Biochemist: The target is a DUF3782 domain-containing protein from an Armatimonadetes bacterium: MAKSDLTTEVERLKKEFYQGMAELRESQKETGKRVRDLTDGWGKFVEGTVAPCIPKLFKKVGINVDFTAQNVEKTKDGEETEIDVLCTGKSKEGDIVIAVEVKTTLDESKVNDWMKRLKDFYKFFDEYKNYSLIGVIGGMKLSKGVVRFAEGKGLYVLTPSGDAVKLANKPKFKPRIWQ

The starting design is a 71-residue minibinder: MKKLEVVFKYTIDYTDEDLQLILSQGRRLMRKIRNKLKDLFDVSIKSVIDTEKKQITFVMYLKAKEELEEE

Co-folded model of the target and the binder:
Amino acid sequence: MAKSDLTTEVERLKKEFYQGMAELRESQKETGKRVRDLTDGWGKFVEGTVAPCIPKLFKKVGINVDFTAQNVEKTKDGEETEIDVLCTGKSKEGDIVIAVEVKTTLDESKVNDWMKRLKDFYKFFDEYKNYSLIGVIGGMKLSKGVVRFAEGKGLYVLTPSGDAVKLANKPKFKPRIWQ
Amino acid sequence: MKKLEVVFKYTIDYTDEDLQLILSQGRRLMRKIRNKLKDLFDVSIKSVIDTEKKQITFVMYLKAKEELEEE
Repeated sequence: MAKSDLTTEVERLKKEFYQGMAELRESQKETGKRVRDLTDGWGKFVEGTVAPCIPKLFKKVGINVDFTAQNVEKTKDGEETEIDVLCTGKSKEGDIVIAVEVKTTLDESKVNDWMKRLKDFYKFFDEYKNYSLIGVIGGMKLSKGVVRFAEGKGLYVLTPSGDAVKLANKPKFKPRIWQ
Repeated sequence: MKKLEVVFKYTIDYTDEDLQLILSQGRRLMRKIRNKLKDLFDVSIKSVIDTEKKQITFVMYLKAKEELEEE
């Protein structure tokens, strides 16, 4: 591939990106209101409830979150991964990265699937190689049995609590460090 | 020779009422662009939320899979 051909394609897609984002911003300003029927209850729960709650929840267990990103997707060597919420922070023991997956209905199969993706985390996120990884899983619907199952795998568990979320783990829970 | 690396970033102010719509539409746009680039680039996308400033920054990071030949 010639450098000029690749650069031209990137510039075309860069223009598409900036134009699309500018249109999104302009649509917001002109209407002054969102169309609520484009947002389902699940998207509102994850993006409007879970992510804003993470710093407050983890401060209580000794982690000061300093960065939060949502909808993190990464492609490497033809393989893909995604994480609903990715946070970094600090504890007394060092730098922490927190990976969060949230499901509409959580069951043991989904816990096991998340475990597999956590085991591959550093394959995609080598930039965090010196961070200790903590896994978190949650759901809008989950049984007490599923909570105990995920906790037994070393995961923090999120459950609904009013219009927010809470950690459902036992008070003395110690999370698995996946590094 | 070196591999081309490119970053696309854009920041949008949000309100509590439009946060989820903006995130959904921004993610859709980024995925559309990623699908056009996946054969040539390793692509990372993310949405960074600053709750103090009430801003979302959409980020696409592109790293070419192959070194470029100079013409």

Where do they meet?

Structural biologist: The binder's first strand and helix lie along a target helix running roughly from Leu6 to Gln28. Its second strand pairs with the target strand around Gln70 to Thr75. All structures and outcomes here come from prediction, not from the lab.

Biochemist: What does Thr51Tyr do in the binder?

Structural biologist: It ranks better and becomes the running best. Thr51, in a loop, has no steady contact with the target. Tyrosine reaches the target's Pro52 and hydrogen-bonds to Gln70 and the Glu47 backbone, so its extra length probably puts an idle position to work.

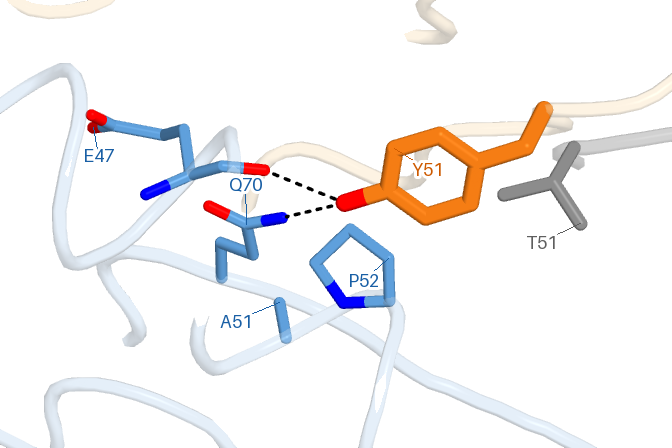
Thr51Tyr near target Glu47, Ala51, Pro52 and Gln70, with the old side chain gray, the new one orange and target residues blue. The close-ups each come from a single predicted structure, whose polar contacts are dashed; the discussion ignores those that don't recur across predictions.

Biochemist: And Phe8Thr, on the first strand?

Structural biologist: That swap is predicted to destabilize the complex, so Phe8 stays. Its ring lies against the target's Val10, Leu13, Lys14 and Phe17, while threonine reaches only Lys14. Binder Lys9 also loses its backbone hydrogen bond to target Tyr18. A short polar side chain seems to leave this largely hydrophobic patch poorly covered.

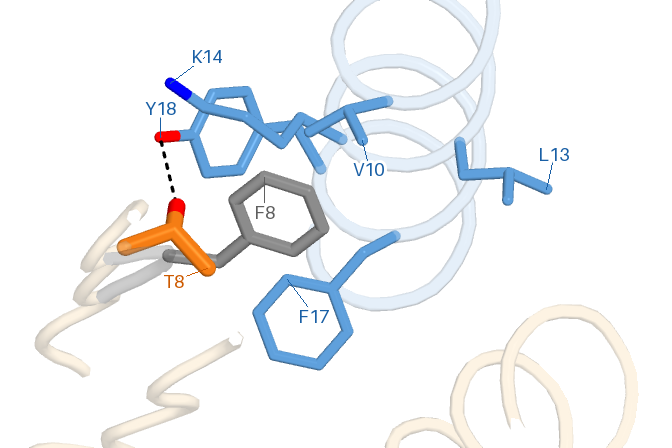
Phe8Thr beside target Val10, Leu13, Lys14, Phe17 and Tyr18.

Biochemist: How about Val43Asp/Tyr51Phe?

Structural biologist: The design ranks about the same and is not kept. On the second strand, Asp43 retains valine's backbone pairing with target Thr75 and adds a side-chain hydrogen bond to it. Phe51, lacking the hydroxyl, gives up tyrosine's hydrogen bonds but rests on the target's Ala51, Pro52 and Thr68. The ring may be enough, although one swap could be offsetting the other.

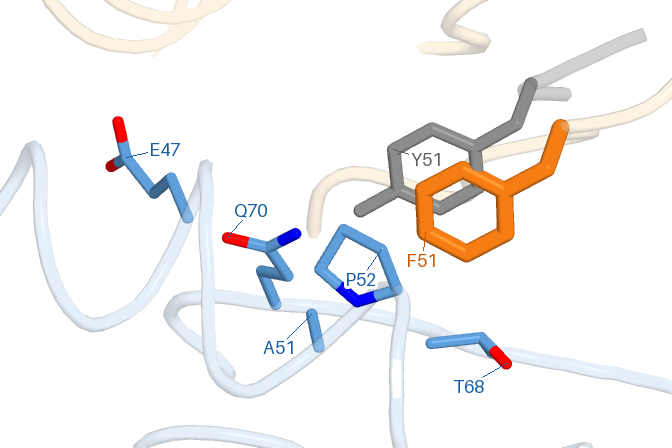
Tyr51Phe with target Glu47, Ala51, Pro52, Thr68 and Gln70.

Biochemist: What happens with Gln20Ser/Leu21Tyr, in the binder's helix?

Structural biologist: It ranks far better, and both swaps enter the running best. Gln20 lies against the target's Gly43 and Lys44, bonding to the Lys44 backbone. Serine instead touches Thr39 and hydrogen-bonds to Glu47. Leu21 only grazes target Val35, whereas the larger tyrosine settles against Val35 and Leu24. Either the new polar bond or the fuller packing could be responsible.

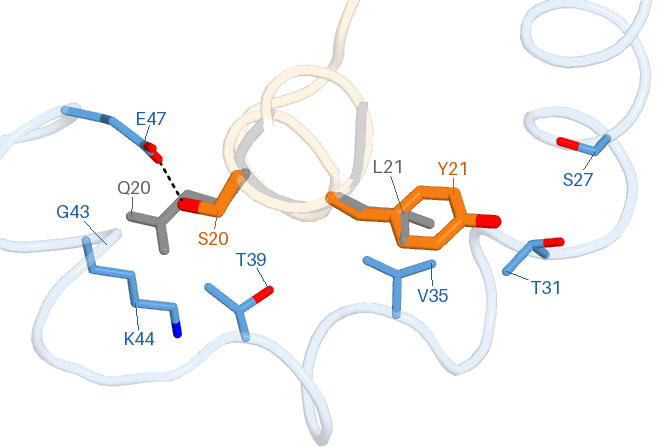
Gln20Ser/Leu21Tyr among target Ser27, Thr31, Val35, Thr39, Gly43, Lys44 and Glu47.

Biochemist: And Thr15Asn/Leu68Gln, both in loops?

Structural biologist: They are predicted to be tolerated, with no gain, and the running best stands. Asn15 loses threonine's faint contact with target Gln28, and Gln68 sits on the target's Lys3 and Leu6 just as leucine does. With so little altered, a level result seems reasonable.

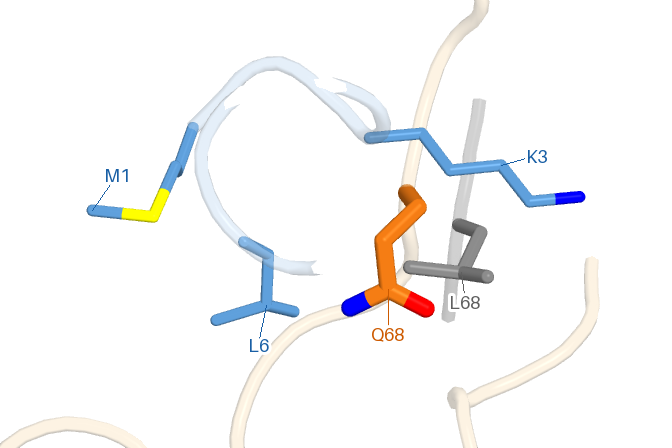
Leu68Gln next to target Met1, Lys3 and Leu6.

Biochemist: What about Lys36Tyr, in the helix?

Structural biologist: It is predicted to be damaging and is dropped. Lys36 lays its chain on target Leu13 and forms a salt bridge with Glu16. Tyrosine preserves the packing but has no positive charge to offer, which probably explains the setback. Binder Ser20 also loses its hydrogen bond to target Glu47.

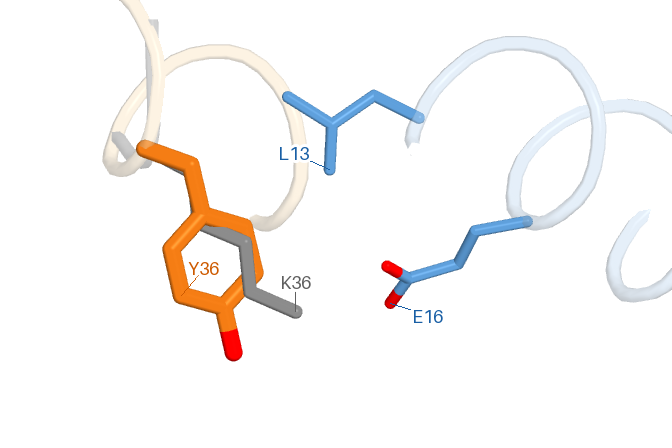
Lys36Tyr facing target Leu13 and Glu16.

Biochemist: How does Tyr51Ala fare?

Structural biologist: It ranks worse, so tyrosine remains. Alanine makes no lasting target contact, forfeiting the packing on Pro52 and the hydrogen bond to Gln70. The bond from binder Ser20 to target Glu47 disappears here too. Taken with threonine and phenylalanine, this suggests that position 51 needs enough bulk to reach the target.

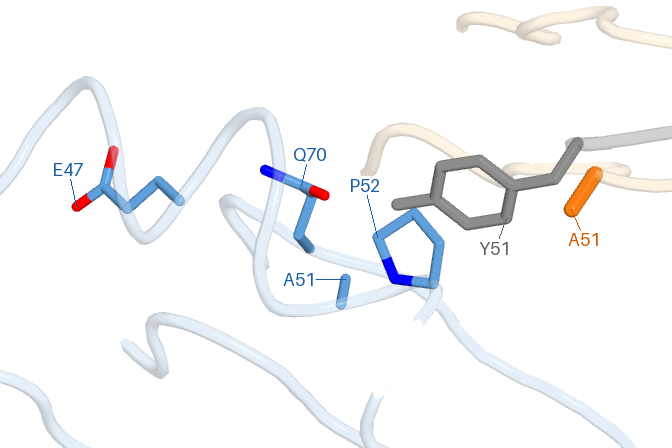
Tyr51Ala with target Glu47, Ala51, Pro52 and Gln70.

Biochemist: What comes of Phe8Pro/Ile49Val?

Structural biologist: The design ranks level with the running best, which is unchanged. Proline gives up the target's Val10, Leu13 and Lys14 but touches Phe17 and Tyr18, and binder Val6 picks up Lys14. On the second strand, Val49 keeps isoleucine's contact with target Gln70 and gains backbone pairing with Thr68. Proline usually suits strands poorly, but unlike threonine it holds on to Phe17, which may help.

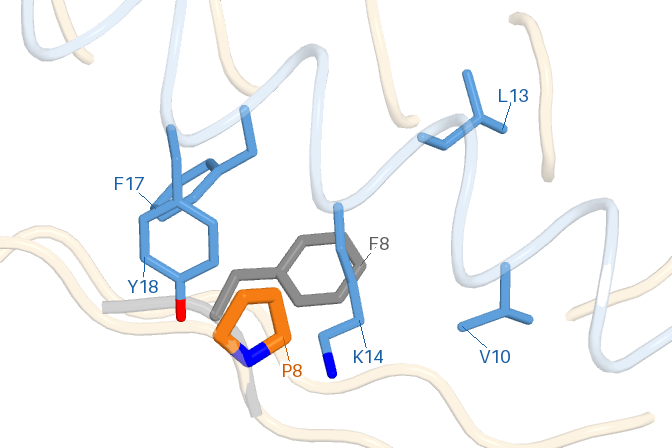
Phe8Pro against target Val10, Leu13, Lys14, Phe17 and Tyr18.

Biochemist: And Lys9Arg/Ile22Arg?

Structural biologist: The pair is predicted to be neutral and is not carried forward. Arg9 loses lysine's backbone hydrogen bond to target Tyr18 and merely brushes Phe17 and Tyr18. In the helix, Arg22 still touches target Gln28 but exchanges isoleucine's packing on Leu24 for a bond to its backbone. Binder Tyr10 gains a hydrogen bond to target Arg25, while binder Asp18 loses one to Gln28, so the changes may cancel.

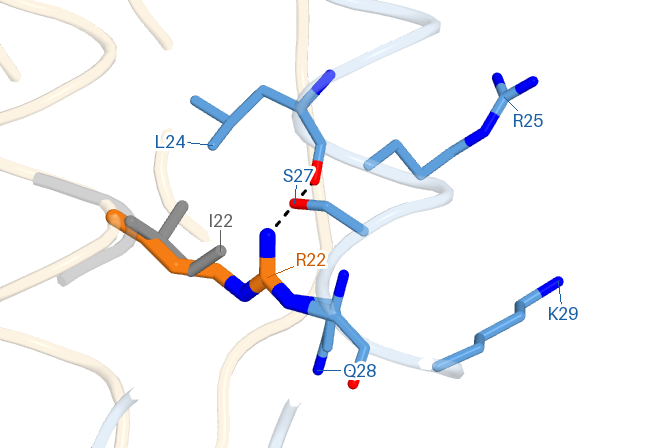
Ile22Arg near target Leu24, Arg25, Ser27, Gln28 and Lys29.

Biochemist: What does Tyr21Glu/Phe41Ile do?

Structural biologist: It ranks about the same, and neither swap is adopted. Glu21 abandons tyrosine's packing on the target's Leu24 and Val35 and sits near the like charge of Asp37. On the second strand, Ile41 keeps target Leu6 but loses phenylalanine's contact with Val10. These look like losses, so the contacts don't explain the outcome. It does caution against crediting Tyr21 alone for the earlier gain.

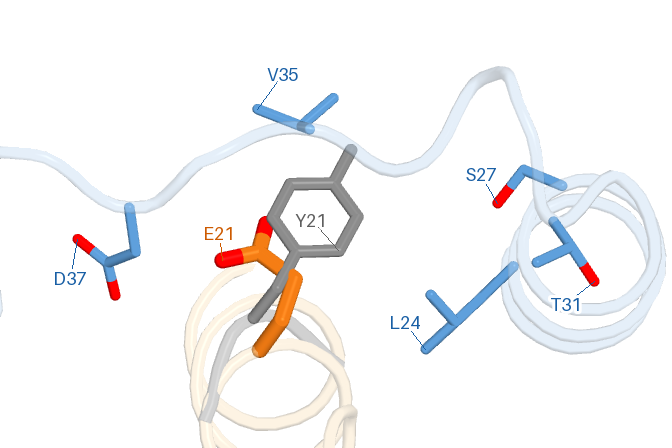
Tyr21Glu with target Leu24, Ser27, Thr31, Val35 and Asp37.

Biochemist: How about Phe8Met/Lys9Ser?

Structural biologist: Both together are predicted to be tolerated, leaving the running best as it is. Methionine lets go of the target's Val10 and Leu13 but covers Lys14, Phe17 and Tyr18. Ser9 retains the hydrogen bond to Tyr18, which uses the binder's backbone and so need not depend on lysine.

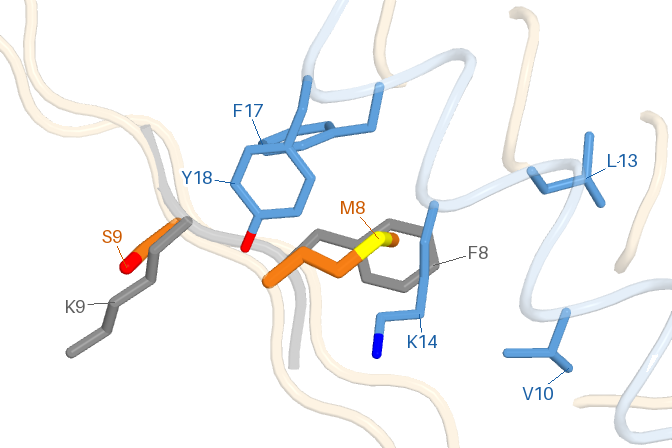
Phe8Met/Lys9Ser alongside target Val10, Leu13, Lys14, Phe17 and Tyr18.

Biochemist: And Phe8Trp?

Structural biologist: Its rank is essentially unchanged, so Phe8 stays. Tryptophan keeps all of phenylalanine's contacts and adds target Tyr18. The patch apparently has room for a larger ring without rewarding it.

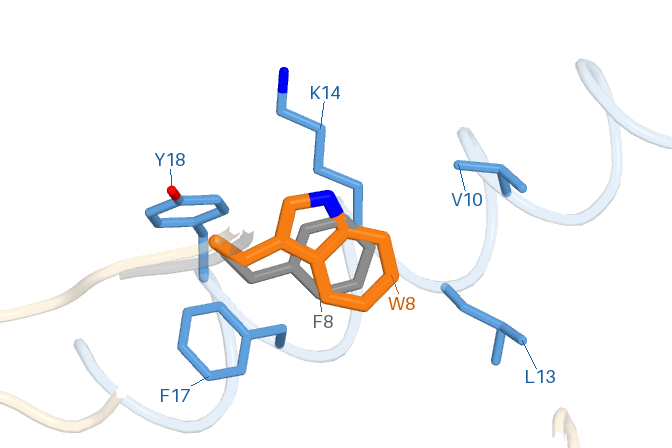
Phe8Trp over target Val10, Leu13, Lys14, Phe17 and Tyr18.

Biochemist: What about Phe8Met/Ile49Val?

Structural biologist: This design is predicted to stabilize the complex and becomes the running best. Met8 again trades the target's Val10 and Leu13 for Tyr18 while keeping Lys14 and Phe17. Val49 stays on target Gln70 and adds backbone pairing with Thr68, and binder Met30 gains contact with target Met21. Alongside Val49, methionine does better than proline, perhaps because its flexible chain also reaches Lys14. Yet Met8 with Ser9 brings no gain, so the benefit may need both swaps.

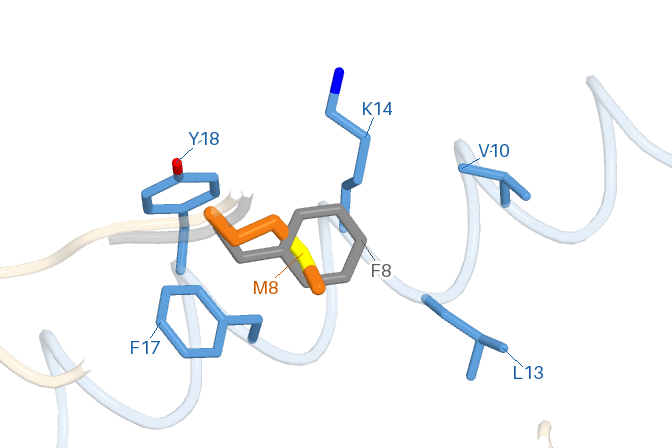
Phe8Met with target Val10, Leu13, Lys14, Phe17 and Tyr18.

Biochemist: What happens with Glu71Asp, at the binder's C-terminus?

Structural biologist: It ranks about the same and is not kept. Glu71 has no persistent target contact, while aspartate hydrogen-bonds to the target's Ser4 and to the backbone of Lys3 and Ser4. Bonds between chain ends, which are often mobile, may count for little.

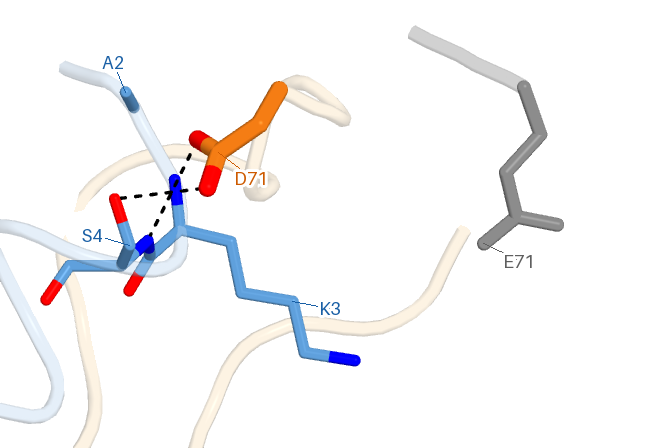
Glu71Asp near target Ala2, Lys3 and Ser4, with the old binder laid onto the new pose.

Biochemist: And Arg27Glu/Lys46Gln?

Structural biologist: The pair is predicted to destabilize the complex and is set aside. Arg27 reaches from the binder's helix to form salt bridges with the target's Glu73 and Glu82. Glutamate loses both, though it hydrogen-bonds to Asn71. On the second strand, Gln46 touches the target's Ala69 and Val72 as lysine does, but nearby Val49 loses its hold on Thr68 and Gln70. Reversing the charge at an acidic patch is the likelier cause, although neither swap appears alone.

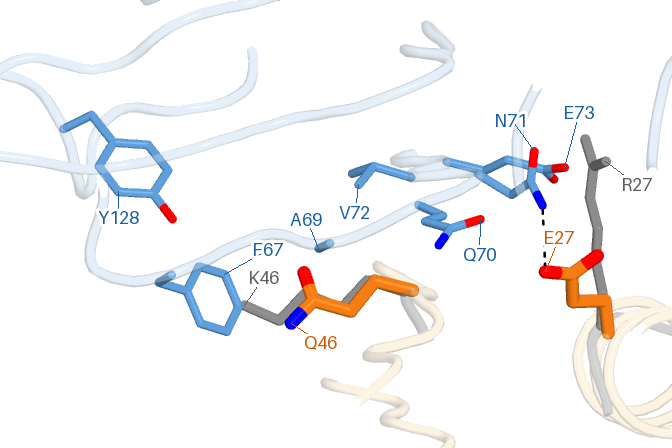
Arg27Glu/Lys46Gln with target Phe67, Ala69, Gln70, Asn71, Val72, Glu73 and Tyr128.

Biochemist: How does Val6Lys/Lys36Ala fare?

Structural biologist: It ranks far worse, and the running best stands. Val6, on the first strand, nestles against the target's Val10 and Lys14, whereas lysine only skims Val10 and Glu11. Ala36 still touches target Leu13 but loses the Glu16 salt bridge, as tyrosine does. Binder Val49 also loses its pairing with target Thr68. Poorer hydrophobic packing and the missing charge pair probably both contribute.

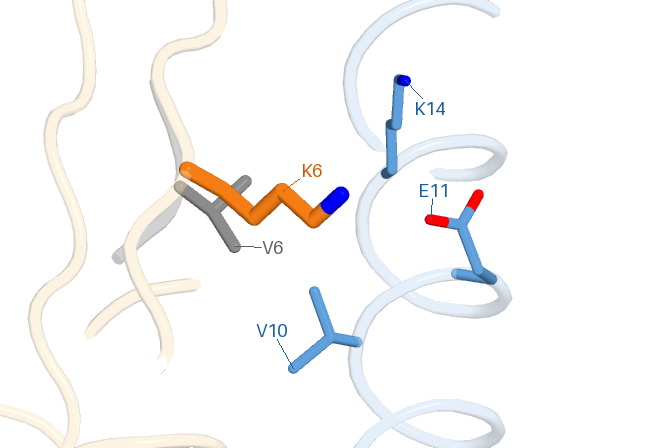
Val6Lys beside target Val10, Glu11 and Lys14.

Biochemist: Which design comes out on top?

Structural biologist: The one carrying Phe8Met/Gln20Ser/Leu21Tyr/Ile49Val/Thr51Tyr. It ranks far better than the start and has a confidently predicted interface: MKKLEVVMKYTIDYTDEDLSYILSQGRRLMRKIRNKLKDLFDVSIKSVVDYEKKQITFVMYLKAKEELEEE

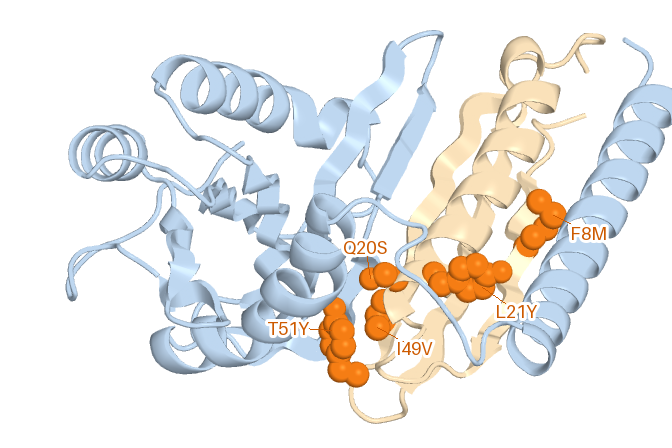
The final complex, with the target pale blue, the binder pale orange and side chains that differ from the start as orange spheres.

Biochemist: So what does this target want from a binder?

Structural biologist: The predictions favor hydrophobic cover along the target helix from Val10 to Met21, including binder Val6 and a nonpolar residue at position 8 that reaches Phe17. Methionine there, together with Val49, does best. The binder's second strand pairs through its backbone with the target between Thr68 and Thr75, and just beyond it position 51 favors an aromatic ring against target Pro52.

In the binder's helix, the predictions favor Ser20 with Tyr21, near the target's Glu47 and Val35, though their separate roles are unresolved. They also favor positive charges facing the target's acids, with Lys36 at Glu16 and probably Arg27 at Glu73 and Glu82.

They argue against small side chains at 51, threonine at 8, removing those positive charges, and probably lysine at 6. Extra bulk at 8 and added hydrogen bonds at the binder's tail bring no predicted gain.